Tuning a helical minibinder against a ChrR cupin-like domain

The target is a ChrR cupin-like domain protein from Burkholderiaceae: MQKSSNRETRSHYAIRQEDWRPLRIGDSHIPGYFWIPLSDDEDGAWSSYWMKIEAGARGPVHRHGTTELLVVHEGVLSDSDGATFTAGDVLTYAAGSNHATSSDTGCVVLVVARTGSTLAD

The starting design is a 68-residue minibinder: SEEEIRELAKQLIALVEEFQSKLQAGELDPLEKRMMLEQIDNTPDKLLEEVQAEKKKKKGKKKGKKKN

Here is the predicted structure of the unmutated complex.
């Protein structure tokens, strides 16, 4: 039986607990939702951030202003239509779509959204 | 294909994790940051294209309707 070696599979970086910031819609924080900004609309054609949903958290229905992709990195993401997604799954949402997310077990998701601004050439 | 989507997703995660690591370590000047963001930007475009192509394949397969 082959045992795993941590030296060969160890990542040289990790998302740290202190990096997570409470996620807001407007002036209100969404309980159990956290994020880590990575890039914004001034940095390129896509903006990105990590999002964490704690176990048992449910988010509000919201509308996407631009096309968004969600890539599930860890755990299980639930969408308001009842579908669930796990690590490696990709969700796409068209501009103008509405949904709510939740997670019974908790999850970490990369959120990638089309920016409303263009970088010069 | 679903396999290509999954591979692109892995690539995007890896690029983002490398970017985050270098950003946190202070290892990116403005030019390097722009170069990495361009690499990251290319992957979402390809991923969206592949997901939309896969949706067309599945929608086409379900379109075998039985109307007389």
């Amino acid at each position: 039986m082959q045992k795993s070696s941590n030296r060969e599979t160890r990542s040289h970086y990790a998302i740290r607990q202190e990096d997570w910031r409470p996620l807001r819609i407007g002036d209100s924080h969404i309980p159990g939702y956290f994020w880590i900004p990575l890039s914004d609309d001034e940095d390129g054609a896509w903006s990105s951030y990590w999002m964490k949903i704690e176990a048992g958290a449910r988010g509000p229905v919201h509308r996407h202003g631009t096309t968004e992709l969600l890539v599930v990195h860890e755990g299980v993401l639930s969408d308001s239509d009842g579908a669930t997604f796990t690590a490696g799954d990709v969700l796409t949402y068209a501009a103008g779509s509405n949904h709510a997310t939740s997670s019974d077990t908790g999850c970490v998701v990369l959120v990638v959204a089309r920016t409303g601004s263009t970088l010069a050439d | 294909s679903e396999e290509e989507i999954r591979e692109l997703a892995k690539q995007l995660i890896a690029l983002v994790e490398e970017f985050q690591s270098k950003l946190q370590a202070g290892e990116l000047d403005p030019l390097e940051k722009r170069m990495m963001l361009e690499q990251i930007d290319n992957t979402p475009d390809k991923l969206l294209e592949e997901v939309q192509a896969e949706k067309k394949k599945k929608k086409g397969k379900k379109k075998g309707k039985k109307k007389n």

The site is a face of β-strands bearing target L38, W46, W50, L69, V71, V90, L110 and V112, bordered by loops and polar residues. The binder's first helix lies over target W50 and L110, and its second over target W46 and L69. Every structure and binding outcome here is computed rather than measured.

Each mutant is compared with its parent, the best design so far. Target residues are marked as such, and all others belong to the binder.

1. Is A9→G/I13→V/Q20→L estimated to strengthen, weaken or preserve binding? It weakens it greatly, by this estimate. In the parent's first helix, I13 rests against target W50, V71, H73 and L110, while Q20 hydrogen-bonds to target W50. Valine shortens the first side chain, leucine cannot make the bond, and glycine may loosen the helix. The mutant has no reliable docked position, so these explanations are inferences.

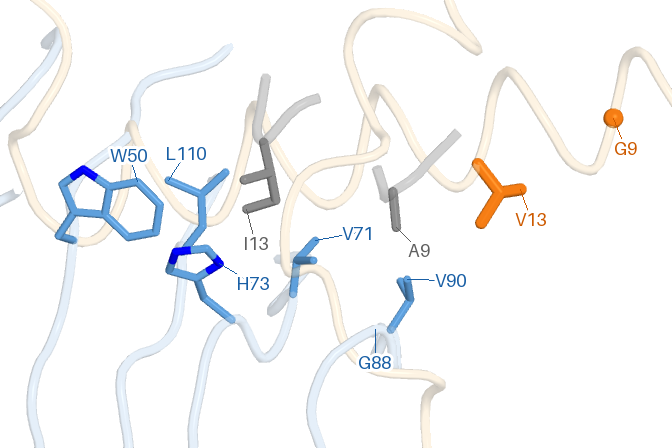
I13→V and A9→G laid onto the parent's pose near target W50, V71 and L110, with old side chains gray, new ones orange and target residues blue. Throughout, dashed lines are the polar contacts of just the one model drawn; only those that persist from model to model count as bonds in the text.

2. Could you say whether V16→N/F19→Y/L37→N is a favourable change? No, it is predicted to be very unfavourable. V16 lies against target W50 and L110, L37 meets target D43, and F19 only grazes target L38. Two hydrophobic contact residues become polar amides, which may be costly to bury, but the mutant cannot be placed well enough to tell.

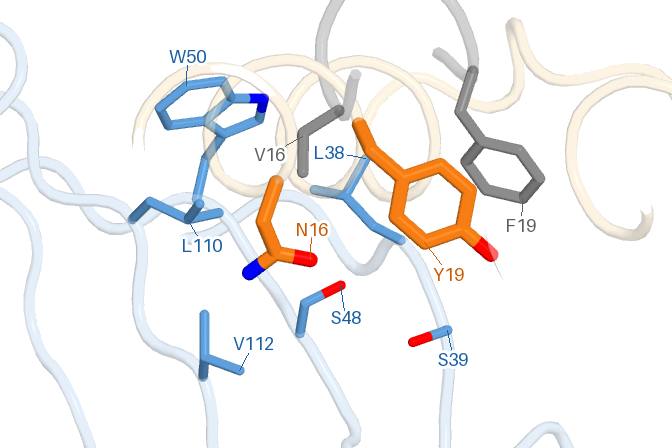
V16→N and F19→Y overlaid on the parent's pose, beside target L38, W50 and L110.

3. Does I13→V/E17→L/F19→Y give better predicted affinity than the parent has? No, far poorer. The parent's E17 leans on target Y13 and hydrogen-bonds to target H73. Leucine gives up that bond while valine trims the neighbouring contact at 13. No convincing complex emerges, and the blame cannot be divided among the replacements.

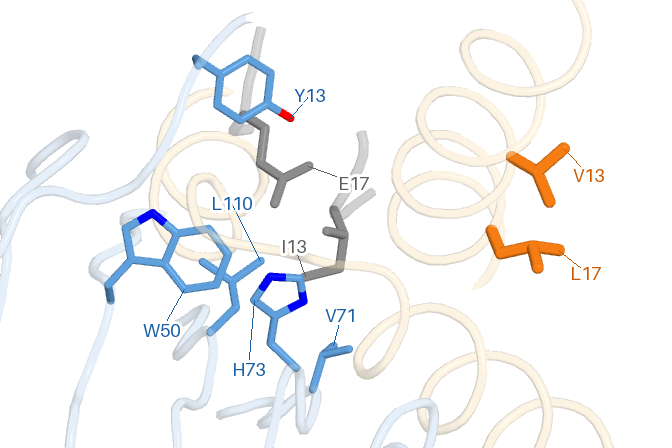
I13→V and E17→L set onto the parent's pose, with target Y13, W50 and H73.

4. Would D41→N/D45→V leave the design binding any differently? Yes, much more weakly, as modelled. On the second helix, D41 hydrogen-bonds to the backbone of target A45 and W46, while D45 bonds to target W46 and forms a salt bridge with target R114. Asparagine is generally a weaker acceptor than aspartate, and valine offers no polar group, so this attachment plausibly loosens.

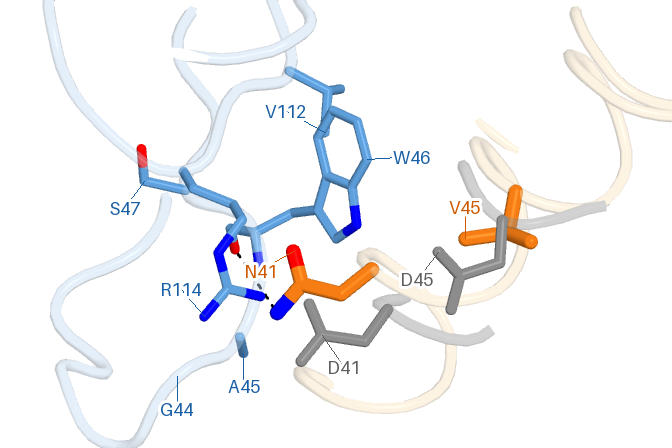
D41→N and D45→V beside target A45, W46 and R114.

5. What is your best estimate for I5→Y/F19→V/K55→N: stronger, weaker or unchanged binding? Far weaker, by this estimate. I5 touches target V90, and K55 hydrogen-bonds to nearby target T92. Tyrosine may be too bulky for the first contact and asparagine too short for the second, though there is no dependable model of the complex to confirm either.

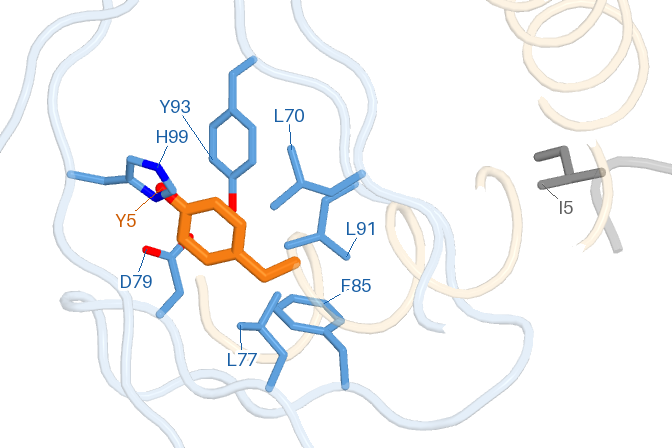
I5→Y superimposed on the parent's pose, with target L70, F85 and L91.

6. Is K33→H/D45→E/L48→H favourable for binding? No, the prediction is strongly unfavourable. L48 nestles among target W46, T67, L69 and T92, where the more polar histidine may fit badly. Glutamate keeps the charge at 45, but its extra length could misalign the bonds to target W46 and R114. K33 has little contact to lose.

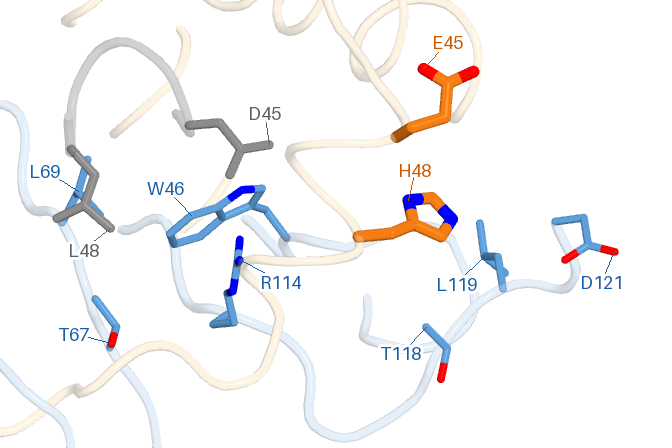
L48→H and D45→E placed on the parent's pose, near target W46, L69 and R114.

7. Does L12→N/E18→D/L47→H improve on the parent's affinity? No, the computed affinity is much poorer. L12 covers target L110, and L47 covers target L69 and V90, whereas E18 only brushes target Y13. The likeliest cost is that both helices now present polar groups to nonpolar side chains that offer no hydrogen bonds in return.

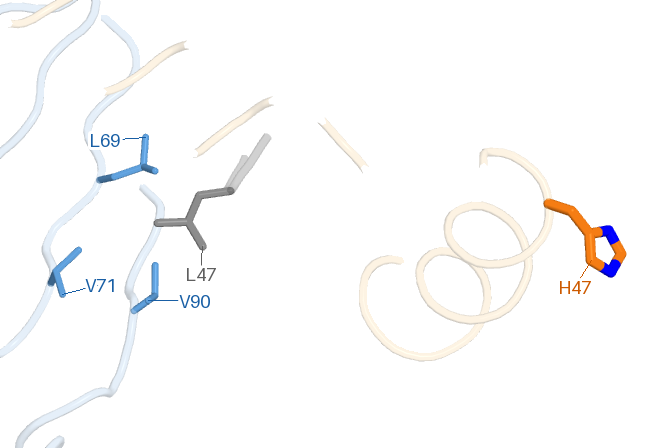
L47→H overlaid on the parent's pose, facing target L69, V71 and V90.

8. Would I5→M/V16→I/E17→Y bind any differently from the parent? Yes, far more weakly, according to the prediction. Methionine and isoleucine keep their positions hydrophobic but alter the shapes offered to target V90, W50 and L110. Tyrosine puts a large ring where E17 bonds to target H73. Crowding is possible, although the contacts do not settle the cause.

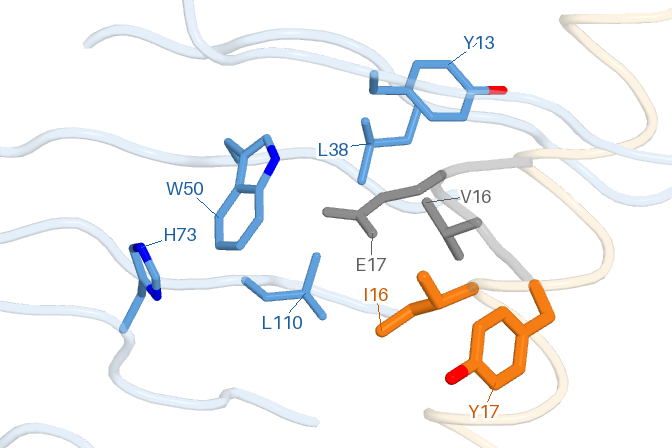
V16→I and E17→Y among target Y13, W50, H73 and L110.

9. Do you expect V16→N/F19→Y to strengthen, weaken or preserve binding? It weakens it sharply, by this estimate. This is mutant 2 with L37 retained, so that loss does not require L37→N. Because V16 sits on target W50 and L110 while F19 is peripheral, asparagine is the more natural suspect in this parent, but neither replacement is tested alone.

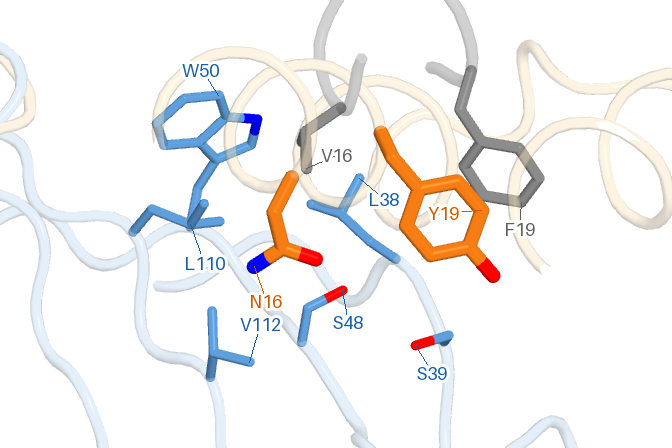
V16→N and F19→Y laid onto the parent's pose, with target L38, W50 and L110.

10. Could you say whether L12→F/E17→D/D45→R helps binding? No, it is modelled as very unfavourable. Arginine puts a positive charge where D45 pairs with target R114, presumably turning attraction into repulsion. Aspartate may also fall short of target H73, and phenylalanine may crowd target L110. The starting design is still the parent.

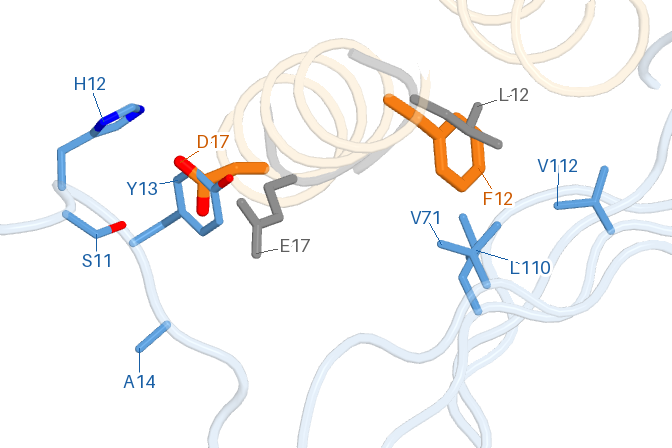
L12→F and E17→D set onto the parent's pose, near target Y13, V71 and L110.

11. Does F19→Y/R34→K/P44→A give better affinity than the parent has? Yes, better predicted affinity, and this mutant becomes the parent. A44 keeps proline's contact with target W46 but loses target V112. Y19 still only skims target L38, and position 34 has no lasting contact before or after. Elsewhere, Q20 and Q24 gain target A14, while D45 loses its salt bridge and L47 leaves target L69. These exchanges do not clearly explain the gain. Removing a proline may steady the second helix, though that replacement is not isolated.

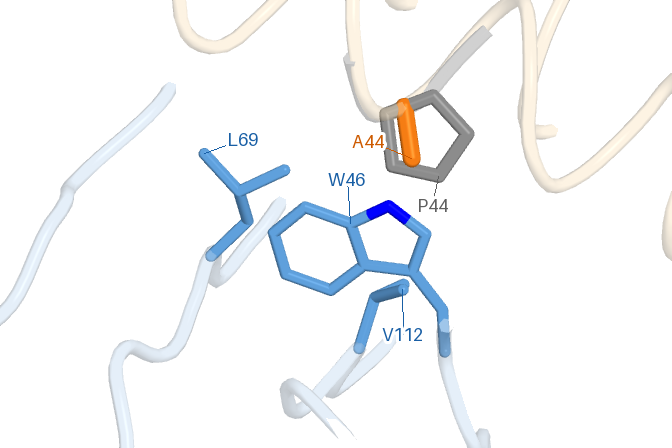
P44→A beside target W46, L69 and V112.

12. Is S21→D/L37→M/D41→L likely to strengthen, weaken or preserve binding? It weakens it greatly, by this estimate. Leucine's side chain cannot reproduce the hydrogen bonds from D41 to the backbone of target A45 and W46, which echoes mutant 4. S21 has no steady partner in this parent, and L37 touches target D43, so their replacements are less obvious causes but cannot be excluded.

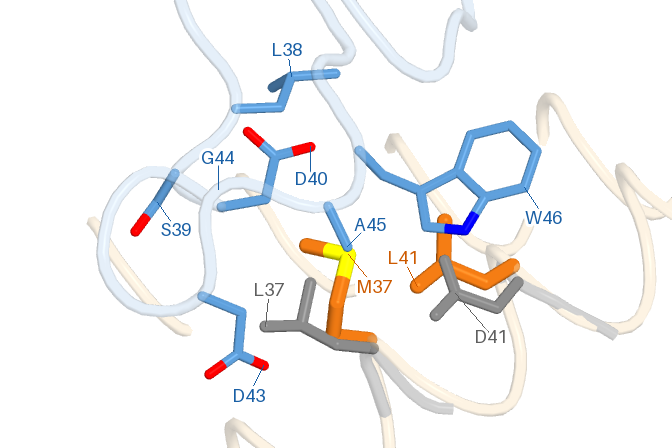
D41→L and L37→M along target D43, G44, A45 and W46.

13. Is Q20→K/L23→F a favourable change? No, it is predicted to be highly unfavourable. Q20 now hydrogen-bonds to target W50 and the backbone of target A14, and lies against target L38. Its amide can both donate and accept hydrogen bonds, whereas charged lysine only donates, which may break this arrangement. Phenylalanine adds bulk at a position with no persistent target contact.

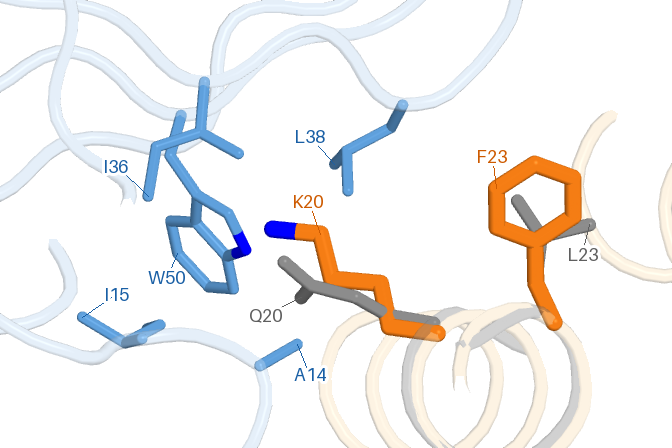
Q20→K and L23→F superimposed on the parent's pose, with target A14, L38 and W50.

14. Would V16→I/Q24→R/K55→F change how the design binds? Yes, it is expected to bind much more weakly. V16 fits against target L38, W50 and L110, perhaps with little room for another carbon. Phenylalanine forfeits the hydrogen bond from K55 to target T92, and arginine brings a charge to where Q24 meets target A14. Without a trustworthy pose, their shares remain unknown.

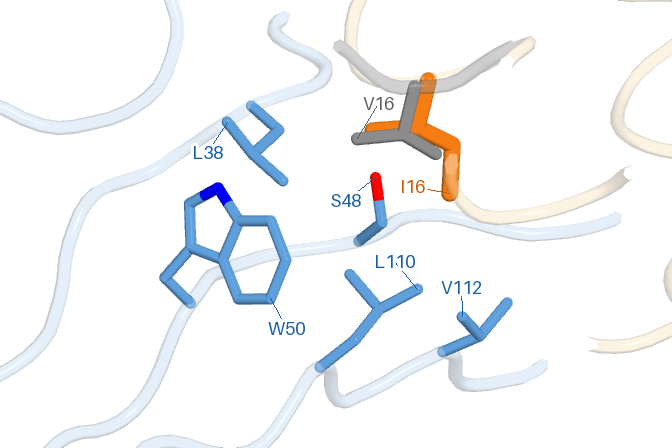
V16→I facing target L38, W50 and L110.

15. Does Y19→I/L47→I/L48→H raise affinity above the parent's? No, the modelled affinity is far poorer. As in mutant 6, histidine replaces a leucine lying against target W46, T67 and L69, adding to the suspicion that it suits this patch badly. The β-branched isoleucines may also affect the helices, and I47 could meet target V90 differently.

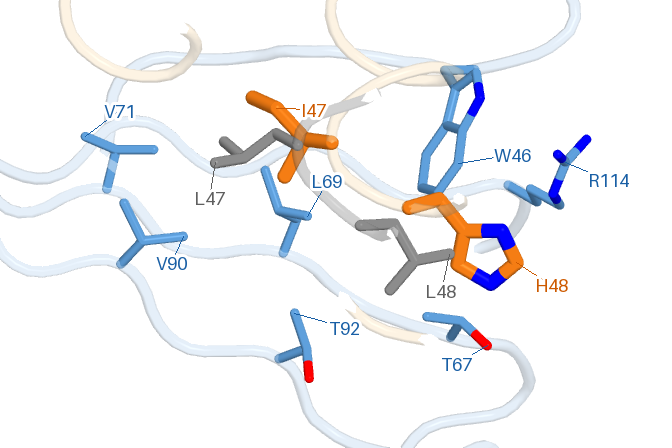
L48→H and L47→I near target W46, T67, L69 and V90.

16. Would A9→G/E17→L leave the design binding any differently? Yes, more strongly, as predicted, and both replacements are carried forward. E17, which in this parent hydrogen-bonds to target H12, gives way to a leucine resting on target W50, a plausible gain in hydrophobic burial. G9 hardly touches the target, but its small size may let the helix settle, since R6 now reaches target A87 and G88. E18 also gains target Y13, while Q20 and Q24 lose their packing against target A14. These replacements appear separately in mutants 1 and 3, so the surrounding sequence evidently matters.

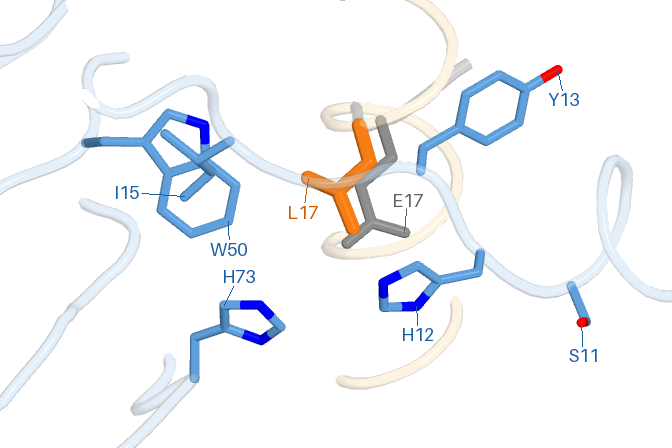
E17→L with target H12, Y13, W50 and H73.

17. What is your estimate for I13→V/Q24→R: does it strengthen, weaken or preserve binding? It roughly preserves it, by this estimate, and the parent is kept. V13 holds on to target W50, V71 and L110 but loses target H73. Q24 hydrogen-bonds to target R16 and D19, whereas R24 forms a salt bridge with target D19 while pressing against the like-charged target R16. Attraction and repulsion may cancel.

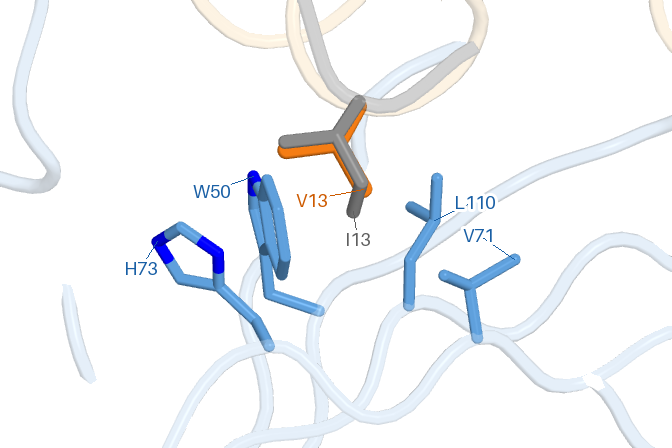
I13→V among target W50, V71, H73 and L110.

18. Could you say whether D45→I/L47→F is favourable? No, it is computed to be very unfavourable. L47 sits against target L69 and V90, where a rigid phenyl ring may not fit. Isoleucine removes the hydrogen bond from D45 to target W46 and puts a branch close to the helix backbone. Either replacement could contribute, as the mutant finds no well-defined position on the target.

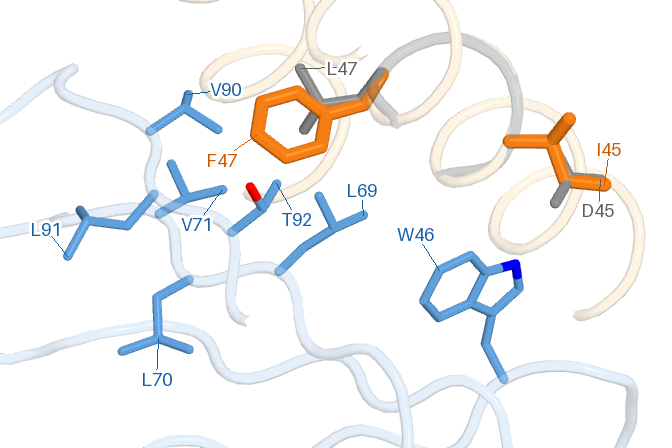
L47→F and D45→I placed on the parent's pose, near target W46, L69 and V90.

19. Does V16→N/D45→M/L48→Y give better affinity than the parent has? Yes, better predicted affinity, and all three replacements are kept. M45 exchanges a hydrogen bond to target W46 for packing against it, a role that suits a flexible, nonpolar chain. Y48 retains leucine's partners, target W46, T67 and L69, and may cover them more fully. N16 keeps target L38 and L110 but loses target W50. Meanwhile, L17 gains target I15, and D41 no longer packs against target W46. Given mutants 2 and 9, asparagine may simply be tolerated here, perhaps because L17 now covers target W50.

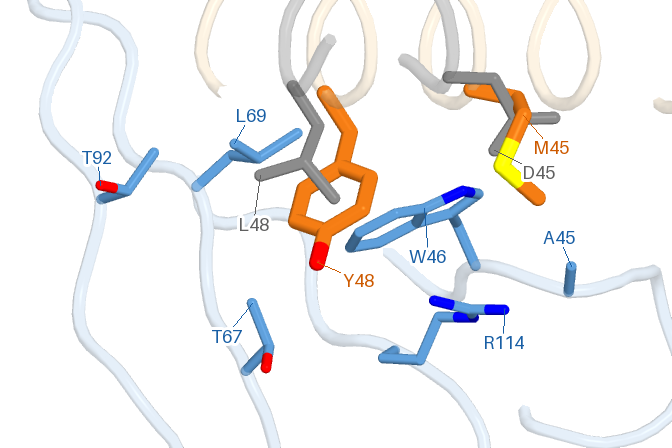
L48→Y and D45→M beside target W46, T67 and L69.

The best design overall is mutant 19, which carries A9→G/V16→N/E17→L/F19→Y/R34→K/P44→A/D45→M/L48→Y and is predicted to bind far better than the starting design.

Its sequence is: SEEEIRELGKQLIALNLEYQSKLQAGELDPLEKKMMLEQIDNTAMKLYEEVQAEKKKKKGKKKGKKKN

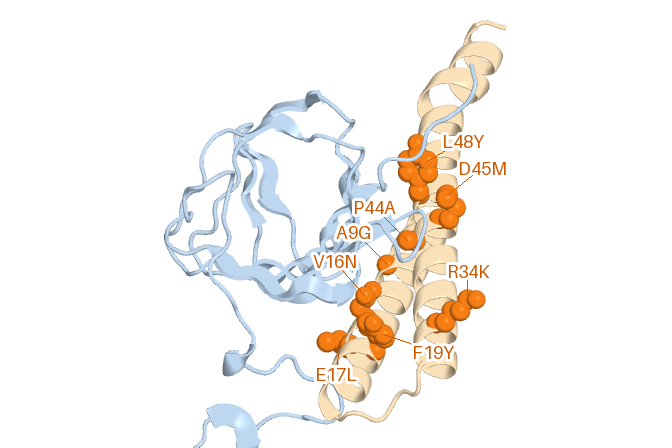
The whole final complex, with the target pale blue, the binder pale orange and side chains that differ from the start as orange spheres.

Against this target, the predictions favour two helices that cover the strands with mostly hydrophobic side chains. On the first, I5 meets target V90, L12 and I13 share target L110, and I13 and L17 share target W50. Valine at 13 is tolerated in one setting. On the second, A44, M45 and Y48 gather around target W46, while L47 spans target L69 and V90 and V51 meets target T92.

Around that core, the models favour well-placed polar groups: aspartate at 41 for the backbone of target A45 and W46, glutamine at 20 for target W50, glutamine or arginine at 24 for target D19, and arginine at 6 for target A87, G88 and D89. The salt bridge to target R114 appears dispensable.

The predictions discourage replacing I5, L12, Q20, D41 or L47, putting histidine at 48, or putting a positive or β-branched residue at 45. Each of these warnings comes from mutants with several replacements, and positions 9, 16 and 17 show that a residue found in a poor combination can still belong in a better one.